The nanobody in this study covered a patch of β-strands and loops on a fibronectin type III domain-containing protein from the Bacteroidota/Chlorobiota group, together with a proline-rich stretch near that protein's C-terminus. All structures and outcomes were computed from models of the interface, and none was measured.

Target sequence: MAFLAGCGGAGANGDEDGNGDRDGDEPTAPAAPSGLEGTSLDGAVELTWEAVEEAEEYDVYRDTESGVDASGEPLVEGRSETGYTDDSAENGTTYYYVVTAVGAEGNESDPSGEVEKTPFDEPPSRPE

Starting nanobody: EVQLVESGGGLVQAGGSLRLSCVASGIISSLSHGAWYRQPPGNERDWVATIAPFATRYADSVKGRFTVSRDNAKNTLYLQMNSLEPEDTATYYCWDYNEFIWGQGTLVTVSS

In silico complex, binder last:
């Protein structure tokens, strides 16, 4: 049993040290957004949330199942405003949304509370 | 209780313009998420436009001719209607997505 040890395996490639470019002191993501609310519209869902002090932008995630995973591709990213209208939503389909805050260093928060909305094409009645 | 009151309807020649207003009033009033619908005589109600804090949306039949806007200080929605056509003849209704209420309607008649 021979070792290639030569230590060099240490060339385990301490590849670059990475990418903790902000791991100097205390890498802190912004707080998760709070106050996420949705309004069902005809063919759309309007989302609003409370501003997060240290956020530079926000990402919005959507799924048709509860438990939205904010680690995938967002529905929209880089929002500087505290709201978004999802006009790709289909009437009669139930969607779940969360929002994350993104800080100046690109650090992303945990997701907000989840909201469930179903857009619909007819407001409650004005019957003839 | 909240009430919506539309105004600005009337008789206008084809190619003309009108501006409709929808004023929300009451103890607690809000038109942050509102819409305009219209009902042509003898027909079903059709969506016209929606306004929300982060978007406006229009039915294809009115795009480029109608503009919805909002004055938050007055709790008022507006619908500017330009290049009116006879098929725009309808009773126009304001809808509040927050309170789930309709206004009473204002009649627009476009003559050829």
């Amino acid at each position: 049993m021979a070792f290639l040890a030569g230590c060099g395996g240490a060339g385990a490639n301490g590849d670059e040290d990475g990418n903790g470019d902000r791991d100097g002191d205390e890498p802190t993501a912004p707080a998760a957004p709070s106050g996420l609310e949705g309004t069902s519209l005809d063919g759309a869902v309007e989302l609003t949330w409370e501003a997060v002090e240290e956020a530079e932008e926000y990402d919005v995630y959507r799924d048709t199942e509860s438990g939205v995973d904010a680690s995938g591709e967002p529905l929209v990213e880089g929002r500087s405003e505290t709201g978004y209208t999802d006009d790709s939503a289909e009437n009669g389909t139930t969607y779940y949304y969360v929002v994350t805050a993104v800080g100046a260093e690109g650090n992303e928060s945990d997701p907000s509370g989840e909201v469930e909305k179903t857009p619909f094409d007819e407001p409650p009645s004005r019957p003839e | 209780e909240v009430q919506l009151v539309e105004s600005g309807g009337g008789l206008v020649q084809a190619g003309g313009s009108l501006r409709l207003s929808c004023v929300a009033s009451g103890i607690i009033s809000s038109l942050s998420h509102g819409a305009w619908y219209r009902q042509p005589p003898g027909n079903e109600r059709d969506w016209v436009a929606t306004i929300a804090p982060f978007a406006t949306r229009y039915a294809d039949s009115v795009k480029g001719r109608f503009t919805v806007s909002r004055d938050n200080a007055k709790n008022t929605l507006y619908l500017q209607m330009n290049s009116l056509e006879p098929e725009d003849t309808a009773t126009y209704y304001c809808w509040d997505y927050n309170e789930f209420i309709w206004g009473q309607g204002t009649l627009v008649t476009v003559s050829s």

Residues were numbered sequentially along each chain, without an antibody numbering scheme. At the start, the binder's CDR1 and CDR2 lay against the strands around target L41, E46 and T85, while CDR3 and the framework reached target D42 and P123 to R126. Each mutant was made from, and compared with, the working design, meaning the best one up to that point. All substitutions were in the binder.

## Mutant 1

The first substitution was R to H at position 57, in CDR2. The arginine had hydrogen-bonded to the backbone of target D42 and rested against G43 and A44. The mutant came out behind in the prediction. It could not be placed reliably on the target, perhaps because a rigid ring suited this spot less well than a flexible chain.

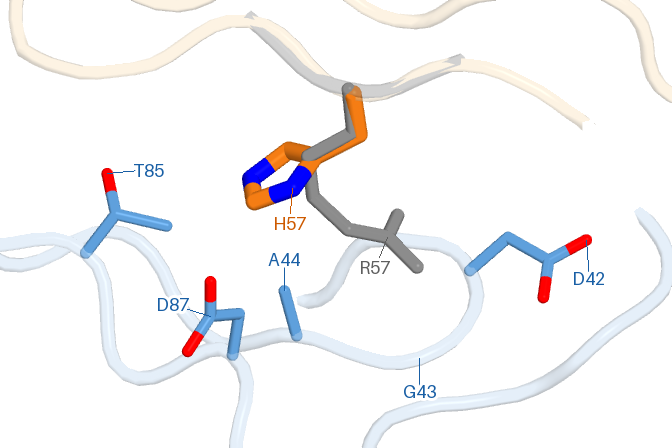
R to H at position 57, overlaid on the earlier design's pose near target D42, G43 and A44, with the old side chain gray, the new one orange and target residues blue. In every panel, a dashed line is a polar contact in that particular model; the text counts only contacts that most of the models share.

## Mutant 2

In CDR1, G to M at position 34 replaced a residue with no consistent target contact. This mutant came out ahead and became the working design. The methionine made no consistent contact either, so any benefit was probably indirect, such as firmer packing within the nanobody next to H33.

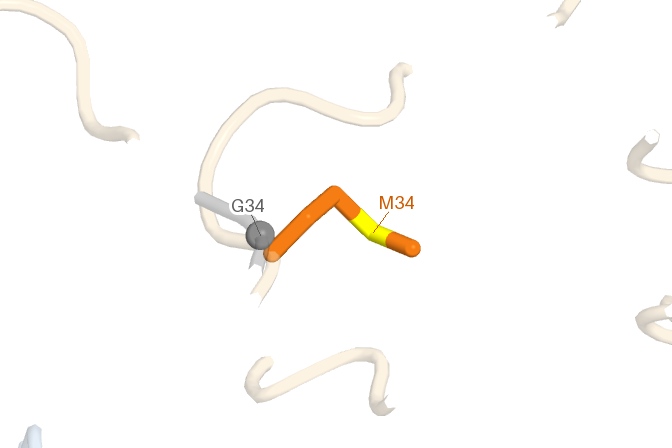
G to M at position 34, with no target residue close enough to be drawn.

## Mutant 3

A to Y at position 55 enlarged a CDR2 residue that had packed against target T85. The prediction put it behind the working design. The tyrosine reached target L41 and A44 as well as T85, and binder F54 gained a backbone hydrogen bond to T85. However, binder W47 and R57 both lost their contacts with D42, suggesting that the added bulk shifted the binder.

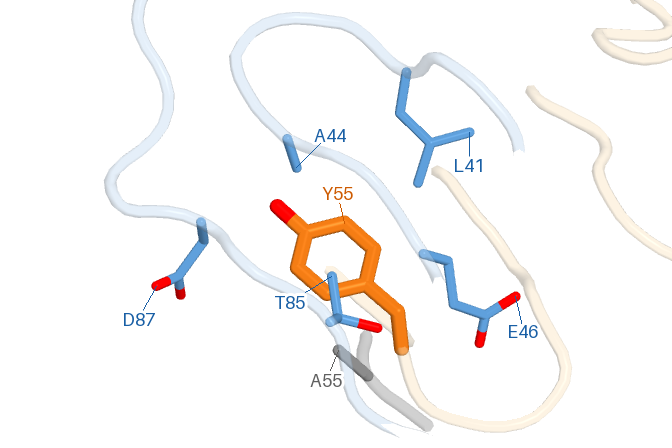
A to Y at position 55, with target L41, A44 and T85.

## Mutant 4

The CDR3 tyrosine lying against target L41 and F120 was changed, Y to W at position 97. The mutant fell far behind in the prediction, and its position on the target was uncertain. The larger double ring may not have fitted a space matched to tyrosine.

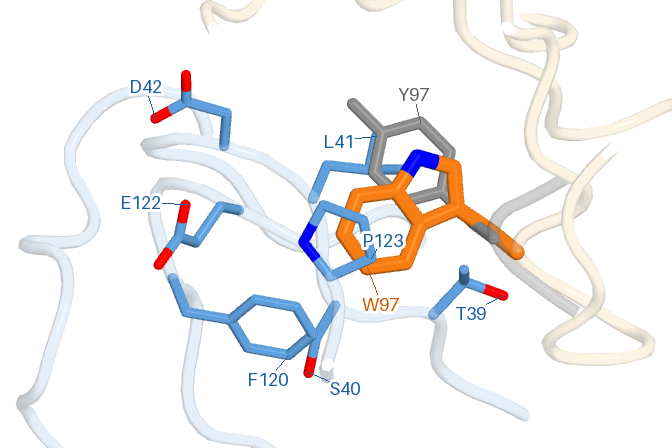
Y to W at position 97, with target L41, D42 and F120.

## Mutant 5

R to Y at position 57 removed the arginine that bonded to the target's D42 backbone. It came out far behind, with no dependable binding arrangement in the model. Taken with the histidine result, this suggested that aromatic rings were poorly accommodated here.

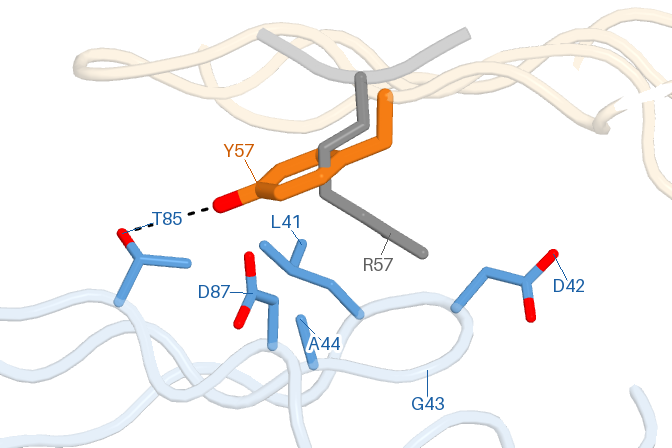
R to Y at position 57, with target D42, A44 and D87.

## Mutant 6

The alanine facing target T85 was changed again, this time A to V at position 55. The prediction placed this mutant far behind and gave it no reliable orientation. Both replacements were larger than alanine, which pointed to limited room. Valine may have fared worse than tyrosine because it branches right beside the backbone.

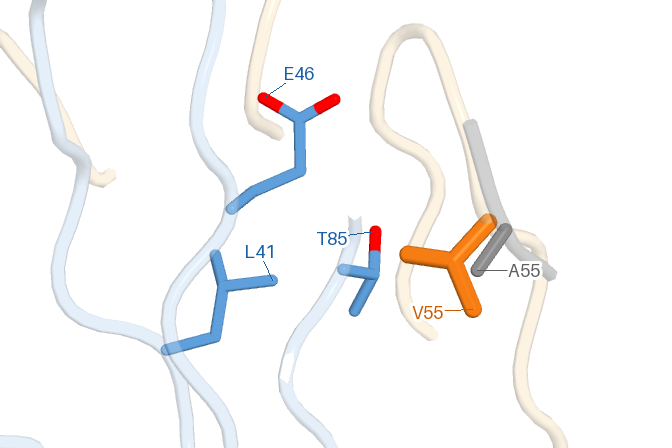
A to V at position 55, with target L41, E46 and T85.

## Mutant 7

N to G at position 98 removed a CDR3 side chain that only grazed target T39. The mutant came out behind, and the glycine held no lasting target contact. So marginal a contact hardly explained the loss, although glycine may have loosened the loop beside Y97.

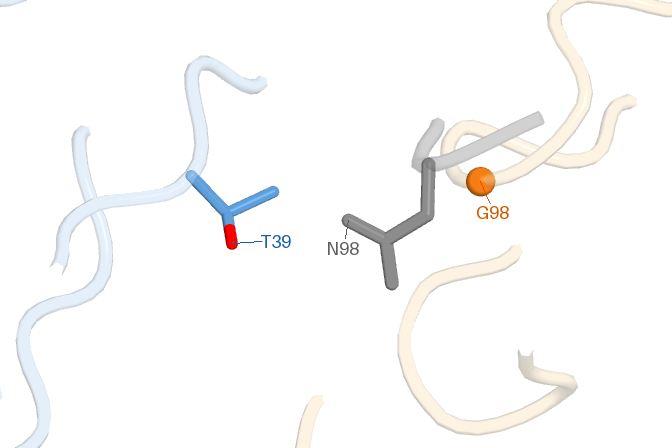
N to G at position 98, with target T39.

## Mutant 8

T to I at position 56 altered a CDR2 residue that did not regularly touch the target. The mutant came out about level in the prediction and was not kept. Isoleucine also stayed clear of the target, consistent with a position that contributed little to the interface.

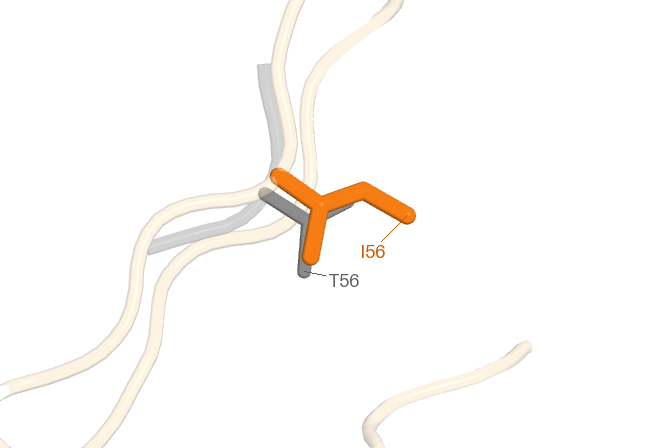
T to I at position 56, with no target residue within drawing range.

## Mutant 9

Two substitutions came together: P to L at position 53 in CDR2 and E to R at position 99 in CDR3. The proline had packed against target E46, and the glutamate had no persistent target contact. The pair came out far ahead in the prediction, and both entered the working design.

L53 formed a backbone hydrogen bond to E46, plausibly through the amide hydrogen that proline lacks. R99 made no persistent contact, though swapping a negative charge for a positive one may have suited this acidic target. Neither substitution was tested alone, so the gain could not be assigned to either.

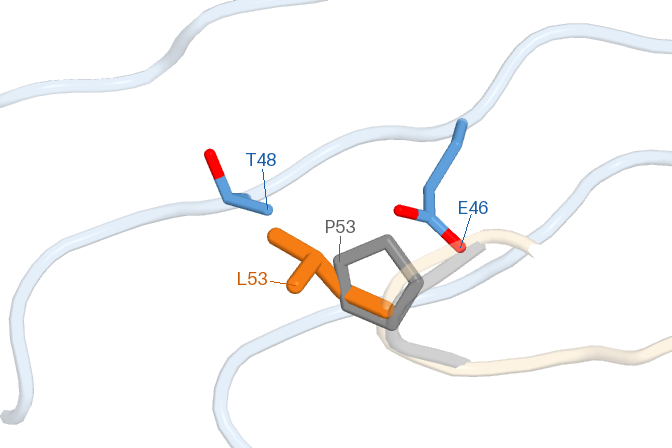
P to L at position 53, with target E46 and T48.

## Mutant 10

F to Q at position 54 replaced a CDR2 ring that packed against target E46, T48, E81, T82 and G83, at a residue whose backbone bonded to E46. The mutant ended up behind. Glutamine kept the backbone bond but lost E81 and T82. Binder H33 gained a hydrogen bond to target T39 and binder F100 met target F120, yet these apparently did not make up for the ring.

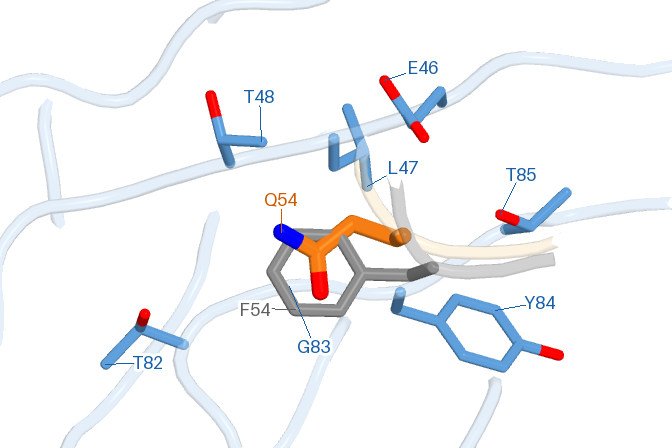
F to Q at position 54, with target E46, T48, T82 and G83.

## Mutant 11

The same phenylalanine, spanning target E46, T48 and E81 to G83, was next changed F to L at position 54. This mutant came out behind in the prediction. Leucine kept the backbone bond and touched target Y84, but it lost E81 and T82, while binder A55 left T85. Hydrophobic character alone seemed insufficient.

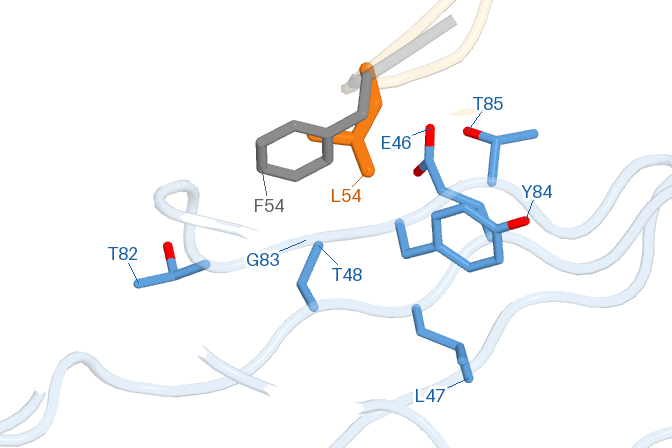
F to L at position 54, with target E46, T48, G83 and Y84.

## Mutant 12

Y to L at position 97 replaced the tyrosine that packed on target L41 and F120 and hydrogen-bonded to the D42 backbone. The prediction left the mutant far behind, without a trustworthy placement. Since tryptophan had also fared badly, the site probably favored tyrosine's particular combination of a single ring and a hydroxyl.

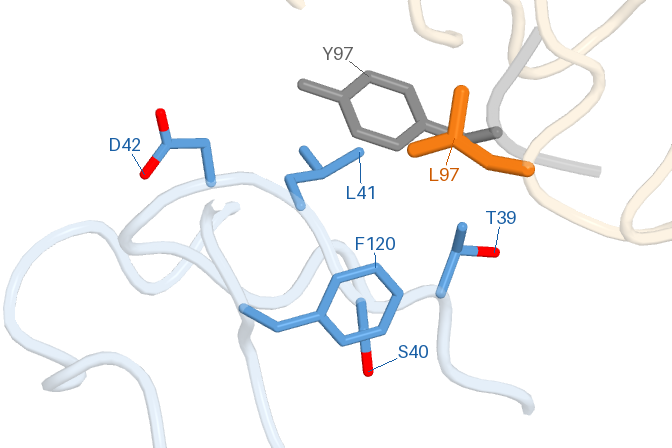
Y to L at position 97, with target L41, D42 and F120.

## Mutant 13

F to M at position 54 put a flexible chain in place of the ring covering target E46, T48 and E81 to G83. It finished behind the working design. Methionine preserved the backbone bond and all the packing except T82, and binder T50 newly touched target L41. Similar reach evidently did not match a flat aromatic face.

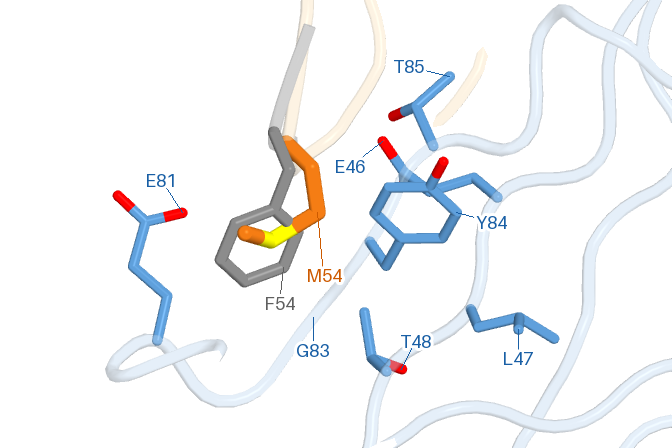
F to M at position 54, with target E46, T48, E81 and G83.

## Mutant 14

R to L at position 57 replaced an arginine that by now touched target A44 and D87 while bonding to the D42 backbone. This mutant came out ahead in the prediction and became the working design. Leucine kept only the packing against D87, so the hydrogen bond appeared dispensable in this background. A compact aliphatic chain may have fitted where the rings had not, though the contacts did not explain its advantage over arginine.

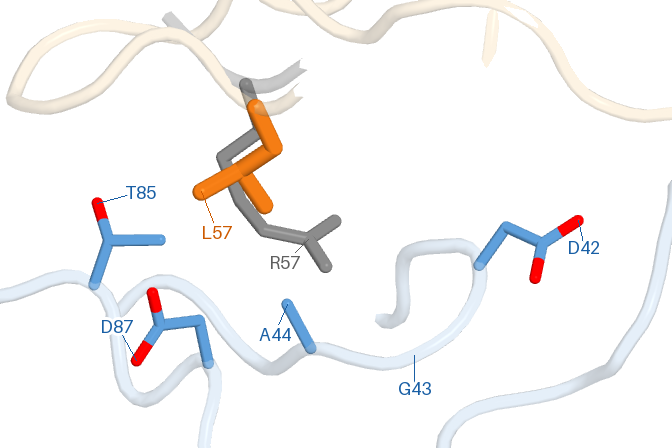
R to L at position 57, with target D42, A44 and D87.

## Mutant 15

In CDR2, A to V at position 52 enlarged a residue in light contact with target L41 and E46. The prediction put this mutant behind. Valine packed against both, and binder Y93 and G103 picked up target R126, but binder H33 lost L41. The extra bulk may have displaced the histidine.

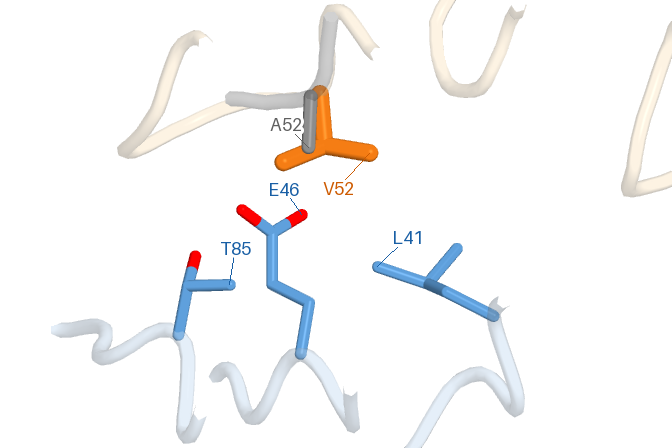
A to V at position 52, with target L41 and E46.

## Mutant 16

H to N at position 33 in CDR1 was paired with I to H at position 101 in CDR3. The histidine had packed against target T39, L41 and E46 and hydrogen-bonded to E46, whereas the isoleucine had no regular contact. Together they came out behind.

N33 retained only L41, and H101 stayed off the target, although binder L53 and F54 gained packing on E46 and Y84, respectively. Losing the histidine's contacts was a plausible cause, but an effect of position 101 could not be excluded.

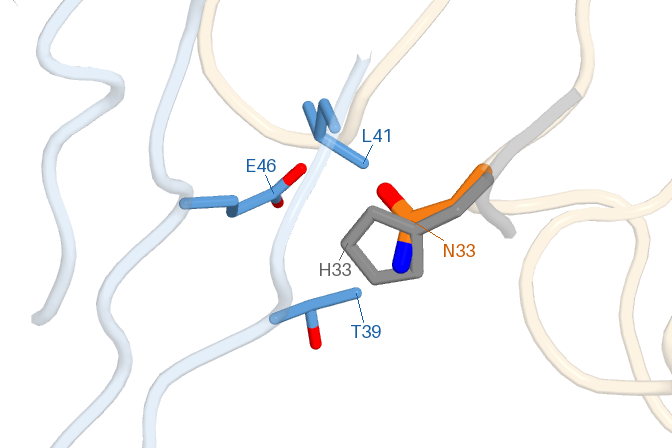
H to N at position 33, with target T39, L41 and E46.

## Mutant 17

L to F at position 53 changed a residue that met target E46 through a backbone hydrogen bond. The mutant was roughly even with the working design and was not adopted. Phenylalanine kept the bond and added packing on E46, while binder Y93 touched target R126. The backbone seemed to matter more here than the side chain.

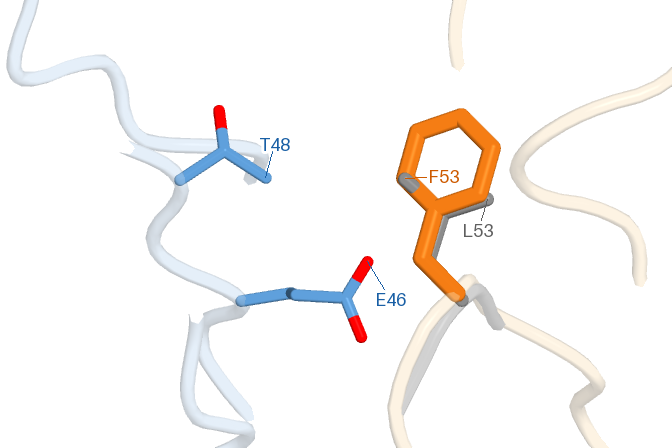
L to F at position 53, with target E46 and T48.

## Mutant 18

F to Y at position 54 added a hydroxyl to the ring resting on target E46, E81 and G83. The two designs came out about level in the prediction, and phenylalanine stayed. Tyrosine preserved those contacts and the backbone bond to E46, and also touched T48. As the only replacement here that kept pace, it supported a preference for an aromatic ring.

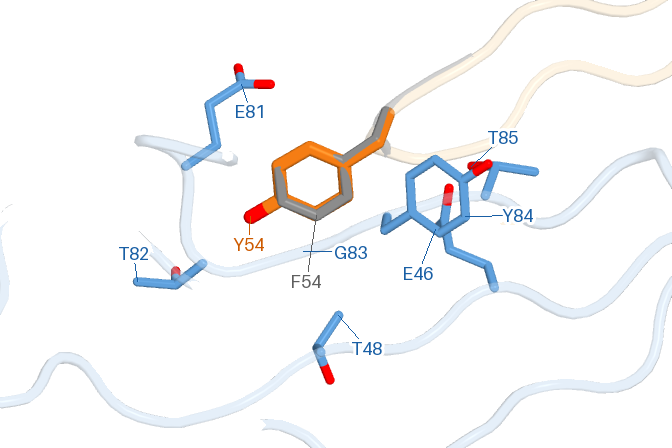
F to Y at position 54, with target E46, T48, E81 and G83.

## Mutant 19

H to S at position 33 was combined with I to R at position 101. The histidine had bridged target T39, L41 and E46, and the isoleucine had no consistent partner. This mutant came out far behind in the prediction.

Serine still hydrogen-bonded to E46 but lost the packing, and R101 found no stable contact. Binder L53 gained packing on E46, while F54 lost both its packing and its backbone bond there. The histidine ring may have helped seat CDR2, although the two substitutions were not separated.

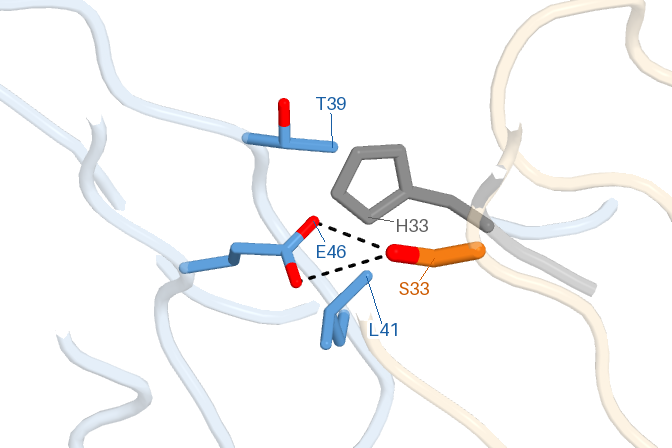
H to S at position 33, with target T39, L41 and E46.

## Final design and target preferences

The best design overall was mutant 14, which carried G to M at position 34, P to L at position 53, R to L at position 57 and E to R at position 99. It came out far ahead of the starting nanobody in the prediction, with a confidently modelled interface.

Final nanobody: EVQLVESGGGLVQAGGSLRLSCVASGIISSLSHMAWYRQPPGNERDWVATIALFATLYADSVKGRFTVSRDNAKNTLYLQMNSLEPEDTATYYCWDYNRFIWGQGTLVTVSS

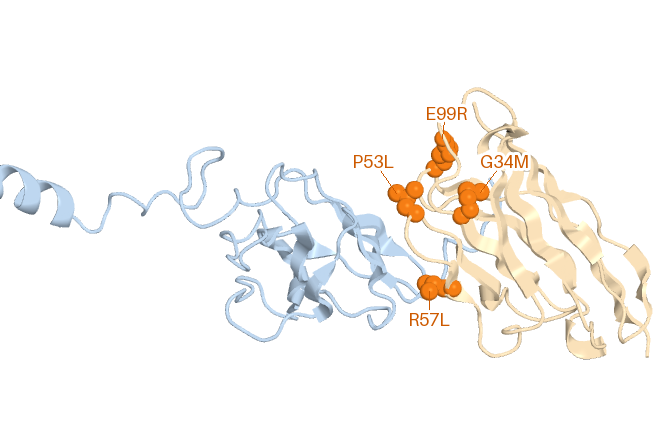
The final complex, with the target pale blue, the binder pale orange and side chains that differ from the start as orange spheres.

The predictions favored a binder that surrounded target E46, with hydrogen bonds from H33 and the backbones of positions 53 and 54. They favored an aromatic F or Y at binder position 54, tyrosine at 97 against target L41 and D42, alanine at 52 and 55, and leucine at 57 beside target D87. Binder Y37 and W47 also met D42, while Y37, W95 and W102 covered the target's P123–P124 stretch, though none of these was varied. Away from direct contact, M34 was favored, as was R99 in combination with L53.

The predictions argued against extra bulk at binder positions 52 and 55, rings at 57, non-aromatic residues at 54, tryptophan or leucine at 97, and glycine at 98. Smaller polar residues at 33 were also disfavored, although they were tested only alongside changes at 101.